User: A glutamate at the end of a helix sits at the centre of this site on the quinol monooxygenase YgiN. The binder is a nanobody, numbered sequentially along its chain.

Target: MDQEVKLVVLIDVQAGKAEQQIRLFNNLKPLVLEEEGCFEYELHRVTDNEDQLVLTERWSSEAAWKAHHETPHMKEASKLTPSFRAGPTKVLRLDLV

Starting nanobody: EVQLVESGGGLVQPGGSLRLSCAASGFDFKMYGMSWVRQAPGKGLEWIGVIRVAGPTEYNPSLKSLVTISRDNSKNTLYLQMNSLRAEDTATYYCARQRRGARPPGIGALDIWGQGTTVTVSS

Predicted starting complex, target first:
């Protein structure tokens, strides 16, 4: 009985390291978009902050979203992110009003 | 406008080979899985296979020995190579795009279709 999951991930990178996050995303996107239940996986720059990025995601269910984090490609990605992120990401889970 | 346009159909003798092309436009072709489907005269749709972006290429087991699906992302083009053609391979052949969220392959996983190209296998 899971509902769709819509979320936004706020990503702060170390000064001048946005390209590292973008390169990682470009390698991940084709893999993630072929996961069961992935409807949306898009990375955005914040227009007025070159060191902040926003990832938007939409999944068919919470189970699909949780399974996403267990994929080999996401596990490998998590080893890289400490080298360019400026701290933990902030995840905003959204309900349509 | 999203479009898929098949070409390369025509008349071929039994035992012959043919390569079909599908030109894609209006979307980021390299980021979508792509499939071929055929429909023989008076019959239902038969799924042929899917070539994915990063995942495995998969085929209808009954057709696997006859066909090869490939793609050229630099030309936004999907291909279907068919060999050892028989009269029963006479059909209209369609390319189609895999929709998001649908990992299992099949007809229900397809959201955009071409108009089709007709292959006739006859002496």
């Amino acid at each position: 009985m899971d509902q769709e999951v819509k979320l936004v991930v706020l990503i702060d990178v170390q000064a001048g390291k946005a390209e590292q996050q973008i390169r990682l995303f470009n390698n991940l996107k084709p893999l993630v978009l072929e996961e069961e239940g992935c409807f949306e996986y898009e990375l955005h720059r914040v227009t007025d902050n070159e060191d902040q990025l926003v990832l938007t995601e939409r999944w068919s269910s919470e189970a699909a979203w949780k399974a996403h984090h267990e994929t080999p490609h996401m596990k490998e990605a998590s080893k890289l992110t400490p080298s360019f992120r400026a701290g933990p990401t902030k995840v905003l889970r959204l309900d349509l009003v | 406008e999203v479009q898929l346009v098949e070409s390369g159909g025509g008349l071929v003798q039994p035992g012959g080979s043919l390569r079909l092309s599908c030109a894609a436009s209006g979307f980021d072709f390299k980021m979508y899985g792509m499939s071929w489907v055929r429909q023989a005269p008076g019959k239902g749709l038969e799924w042929i296979g899917v070539i994915r972006v990063a995942g495995p290429t998969e085929y209808n087991p009954s057709l696997k020995s006859l066909v090869t699906i490939s793609r050229d992302n630099s030309k936004n083009t999907l291909y279907l190579q068919m060999n050892s053609l028989r009269a029963e391979d006479t059909a209209t052949y369609y390319c189609a795009r895999q929709r998001r969220g649908a990992r299992p392959p099949g007809i229900g996983a397809l959201d955009i279709w071409g108009q089709g190209t007709t292959v006739t296998v006859s002496s």

How do they meet?

Advisor: That glutamate, target E34, contacts the binder's CDR2 loop from R52 to G55. CDR1 rests on the same helix, while CDR3 reaches the target's next loop and strand. All structures and binding changes here are computed predictions, not observations. Each mutant is built on the best design so far, the template.

User: Binder V53 lies against target P30 and E34, with a backbone hydrogen bond to E34. Where does V53R land relative to the template?

Advisor: Far below it, by prediction. No reliable pose emerges; arginine is probably too long for this spot against the helix.

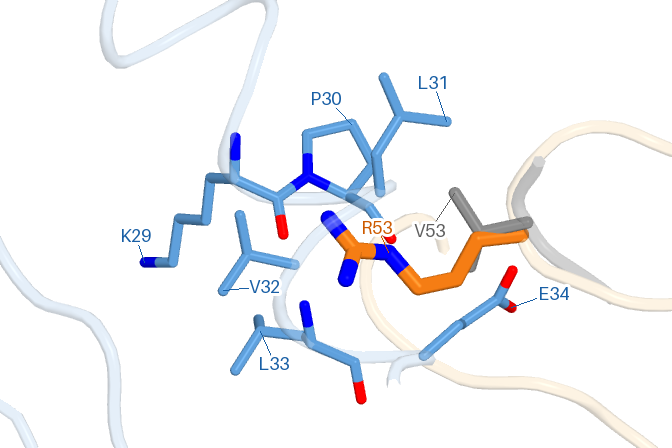
V53R overlaid on the template's pose near target P30 and E34, with the old side chain gray, the new one orange and target residues blue. The close-ups each come from a single predicted structure, whose polar contacts are dashed; only those that persist from model to model count as bonds in the text.

User: In CDR3, R100 rests on target L33 and F39. Does R100F hurt or help?

Advisor: It hurts predicted binding. The placement is uncertain, but a rigid ring may fit those residues less well than arginine's flexible stem.

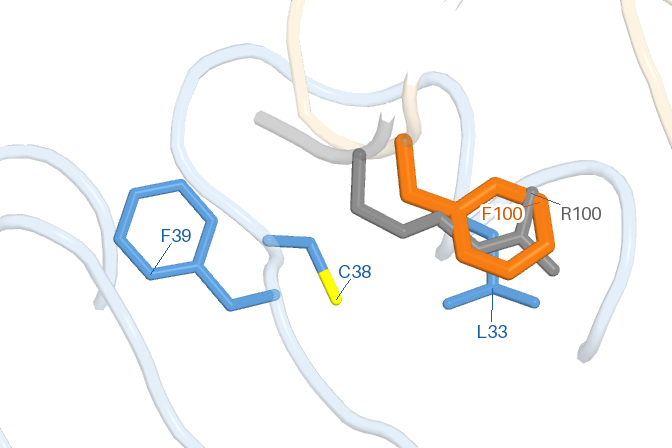
R100F beside target L33 and F39.

User: In CDR1, M31 touches target K29 and P30. Where does M31E stand?

Advisor: Behind the template in the model, with no settled pose. Despite the nearby lysine, this contact probably depends on nonpolar packing.

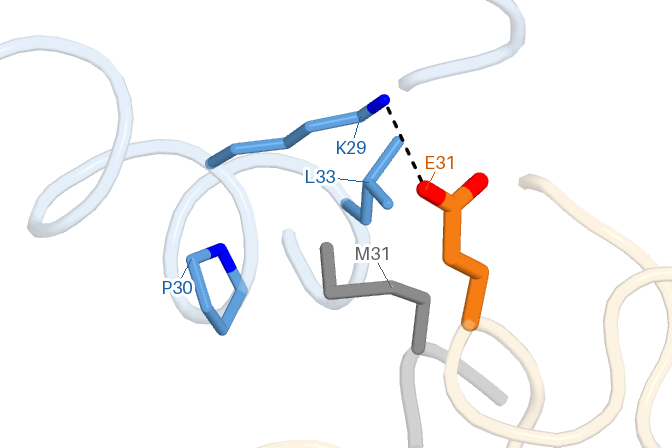
M31E beside target K29 and P30.

User: Is binding enhanced by V53Y, replacing the valine on target P30 and E34?

Advisor: No, predicted binding is greatly diminished. No clear arrangement emerges, and the ring likely crowds the helix.

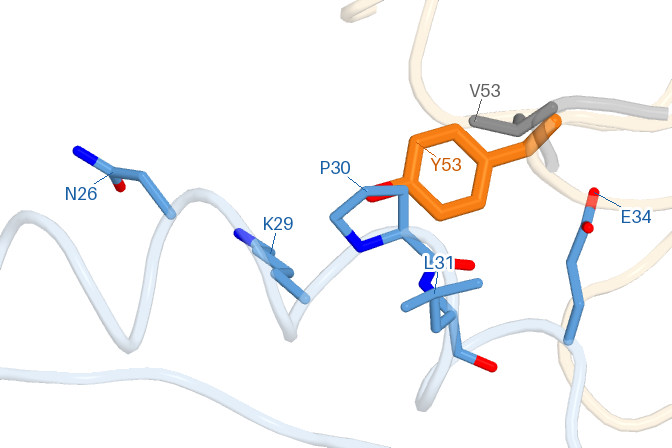
V53Y overlaid on the template's pose near target P30 and E34.

User: A102 in CDR3 has no steady target contact. Where does A102V land?

Advisor: Above the template in the prediction, so it is carried forward. V102 only grazes target E36, while binder R103 gains a salt bridge to target E34 and binder R52 loses its packing there. Valine may act indirectly, by shaping the loop.

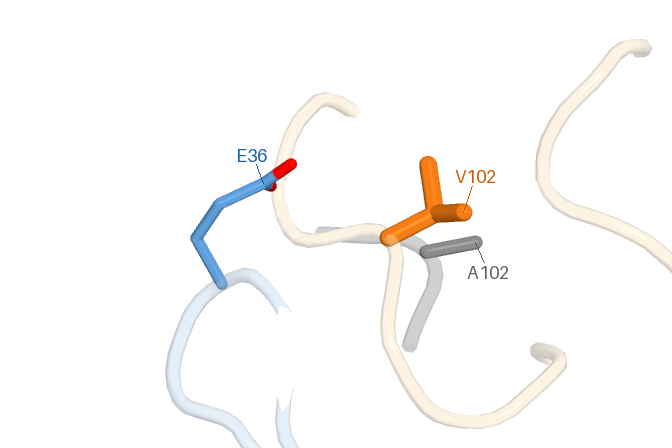
A102V beside target E36.

User: Binder G101 makes backbone-to-backbone hydrogen bonds with target G37 and C38. Does G101I hurt or help?

Advisor: It is predicted to hurt badly, leaving no dependable pose. Backbones this close probably leave no room for a side chain.

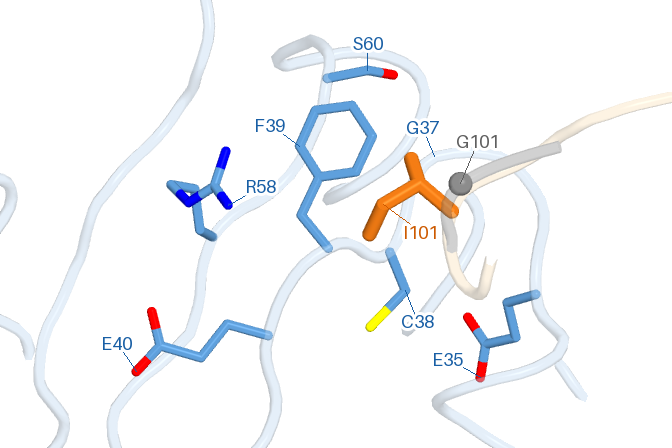
G101I overlaid on the template's pose near target G37 and C38.

User: Binder R52 brushes target E34, and binder R100 lies on target L33 and F39. Where does R52F with R100Y stand?

Advisor: Far behind, as computed, and without a trustworthy pose. Losing two positive charges near target glutamates may matter, but the substitutions' effects cannot be separated.

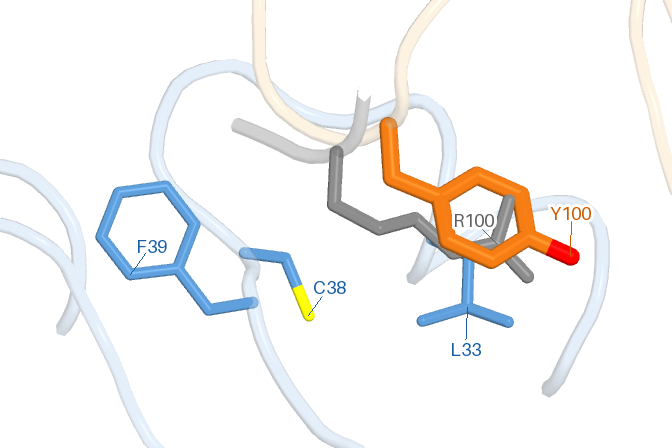
R100Y beside target L33 and F39.

User: Binder A54 touches target L31 and hydrogen-bonds through its backbone to E34; binder P104 grazes target E36. Is binding enhanced by A54F with P104Y?

Advisor: No, it is expected to fall sharply. The contacts are unresolved, and either new ring could be too bulky.

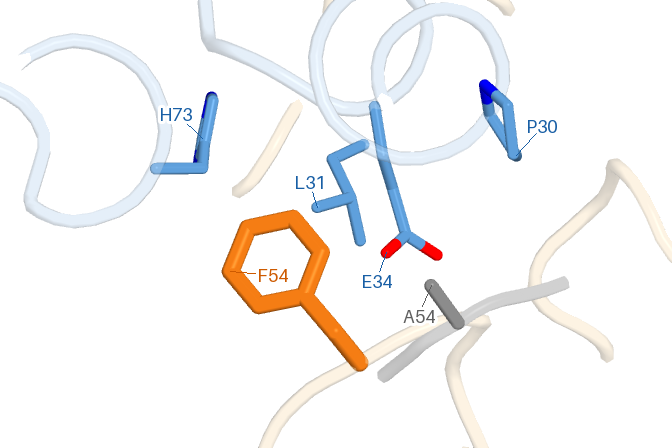
A54F beside target P30, L31 and E34.

User: Where does V53K land, with lysine replacing the valine against target P30 and E34?

Advisor: Far below the template in the model, with no convincing pose. As with arginine, a nearby glutamate seems insufficient to make a long, charged side chain fit.

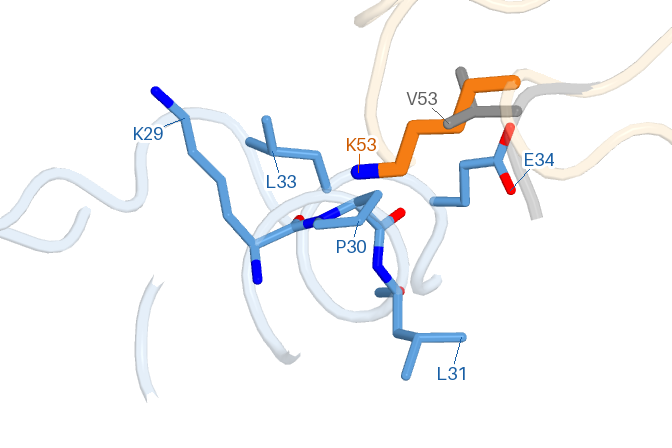
V53K overlaid on the template's pose near target P30 and E34.

User: Does V53I, at that same contact with target P30 and E34, hurt or help?

Advisor: It helps predicted binding and joins the template. I53 keeps valine's contacts, and binder R52 settles back against target E34. Binder A54 loses its contact with target L31, and binder R103 its salt bridge. Isoleucine probably fills the space more fully while staying branched and nonpolar.

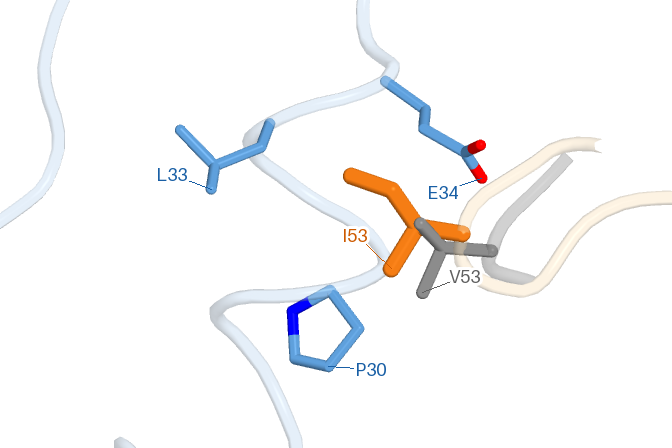
V53I beside target P30, L33 and E34.

User: Binder A54 now touches target P30 and keeps its backbone bond to E34. Where does A54F alone stand?

Advisor: Far behind, by prediction. F54 reaches target L31 and binder R103 regains its salt bridge, but binder positions 54 and 55 lose their backbone bonds to target E34. The rigid ring may push CDR2 out of place.

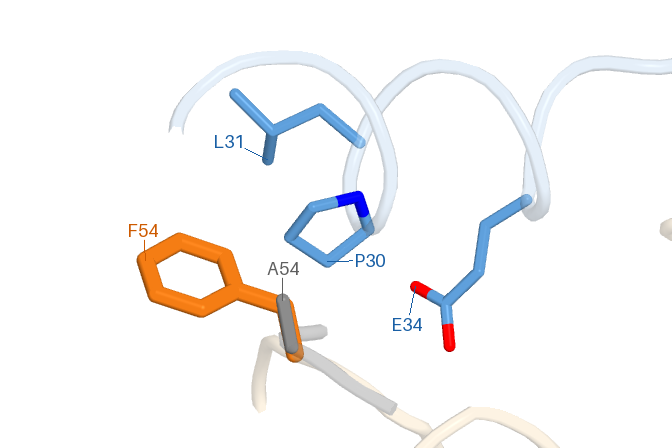
A54F beside target P30, L31 and E34.

User: Is binding enhanced by G101V, at the glycine bonded to target G37 and C38?

Advisor: No, modelled binding drops steeply, and the pose is uncertain. Even valine appears too large for this close approach.

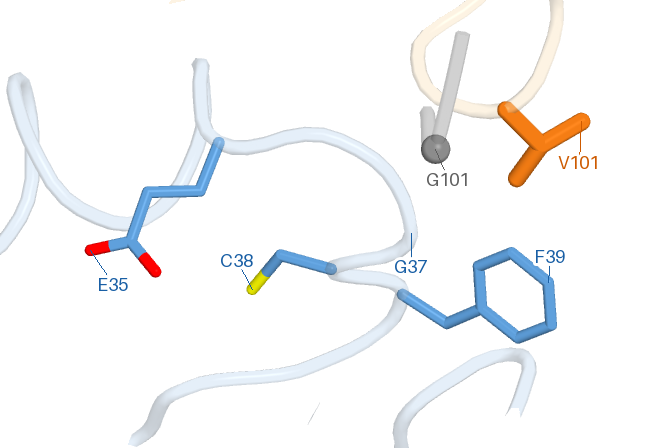
G101V beside target G37 and C38.

User: Where does G101Y land, at the same backbone pairing?

Advisor: Far below the template, as computed. No firm pose emerges; a flat ring presumably obstructs the pairing as branched side chains do.

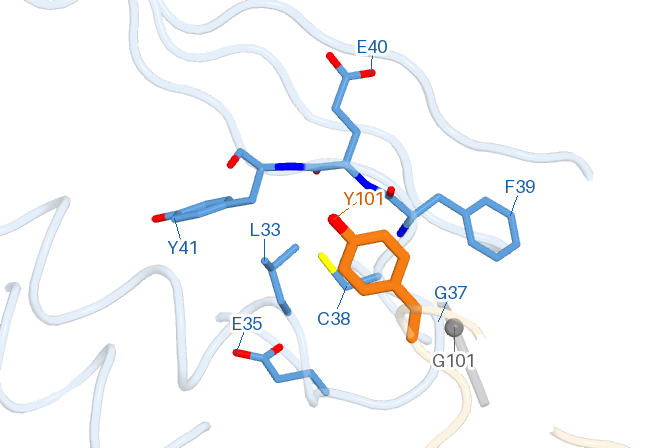
G101Y overlaid on the template's pose near target G37, C38 and F39.

User: Binder G33, in CDR1, makes no lasting target contact. Does G33I hurt or help?

Advisor: It helps in the prediction and is kept. Binder I33 and P104 now press against target E34, binder R52 forms a salt bridge with it, and binder I53 reaches target L33. Binder A54 and G55 lose their backbone bonds to E34. Filling a gap beside the glutamate plausibly outweighs that loss.

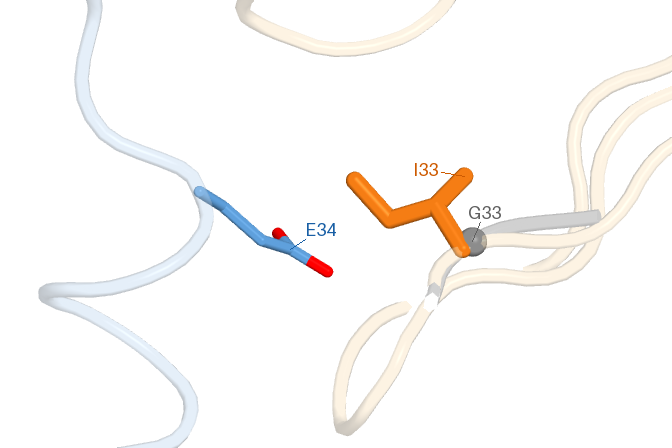
G33I beside target E34.

User: Binder I53 touches target P30, L33 and E34, while binder R100 touches target L33 and F39. Where does I53V with R100N stand?

Advisor: Far behind in the model, with no reliable placement. Valine reverses an earlier gain, and asparagine may be too short to replace arginine's packing, but each one's share is unknown.

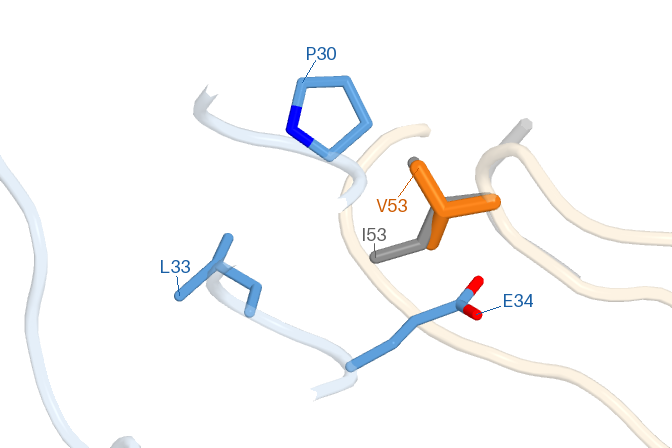
I53V beside target P30, L33 and E34.

User: Is binding enhanced by G101K, replacing the glycine paired with target G37 and C38?

Advisor: No, predicted binding is much diminished, and the contacts are unresolved. A flexible, charged side chain fares like the others, suggesting that glycine's small size or backbone freedom is what counts.

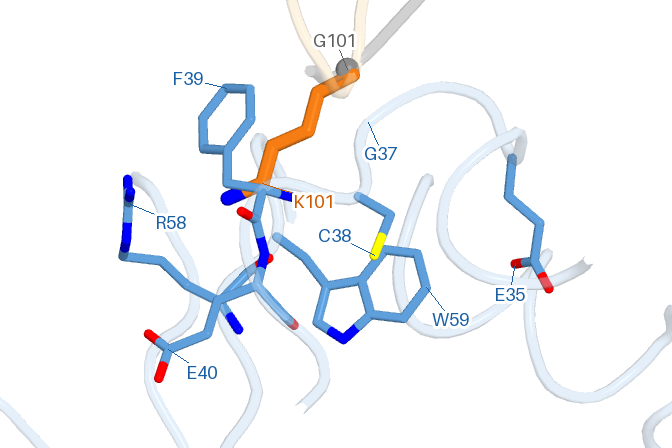
G101K overlaid on the template's pose near target G37, C38 and E40.

User: Binder A54 now only skims target P30 and E34, and binder P104 rests on E34. Where does A54L with P104K land?

Advisor: Above the template, by prediction, so both are kept. L54 lies against target P30 and L31, K104 just brushes target E36, and binder I53 loses contact with target L33. Leucine may fit the helix where phenylalanine's ring cannot, though neither substitution can be credited alone.

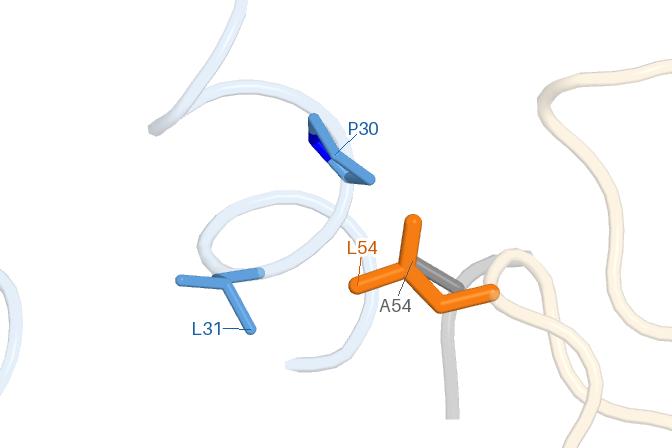
A54L beside target P30 and L31.

User: Which design ranks best overall?

Advisor: The one carrying G33I, V53I, A54L, A102V and P104K. It is predicted to bind far better than the start, with a confidently modelled interface.

Its sequence: EVQLVESGGGLVQPGGSLRLSCAASGFDFKMYIMSWVRQAPGKGLEWIGVIRILGPTEYNPSLKSLVTISRDNSKNTLYLQMNSLRAEDTATYYCARQRRGVRKPGIGALDIWGQGTTVTVSS

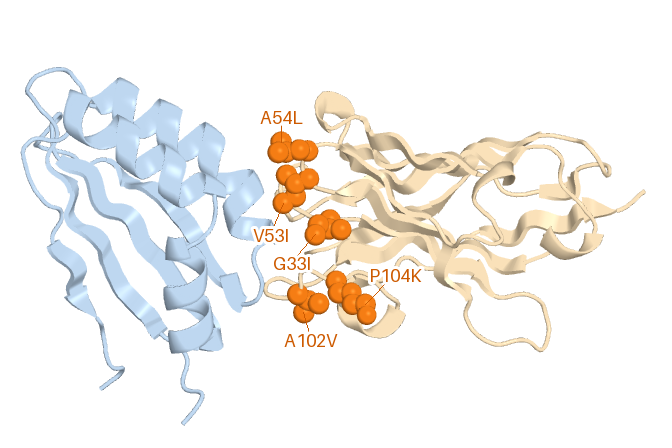
The whole final complex, with the target pale blue, the binder pale orange and side chains that differ from the start as orange spheres.

User: What does this target want from a binder?

Advisor: The predictions favor aliphatic side chains along the target helix. Binder M31 covers target K29, P30 and L33, while binder I53 and L54 together cover target P30, L31 and E34. Binder I33 also flanks E34, and binder R52 supplies its salt bridge.

In CDR3, they favor arginine at 100, lying on target L33 and F39, and glycine at 101, pairing with the backbone of target G37 and C38. Valine is preferred to alanine at 102 despite little direct contact, and the backbone of binder R103 hydrogen-bonds to target E36.

On the binder, they disfavor every tested replacement of G101, long charged residues or tyrosine at 53, phenylalanine at 54 or 100, and glutamate at 31.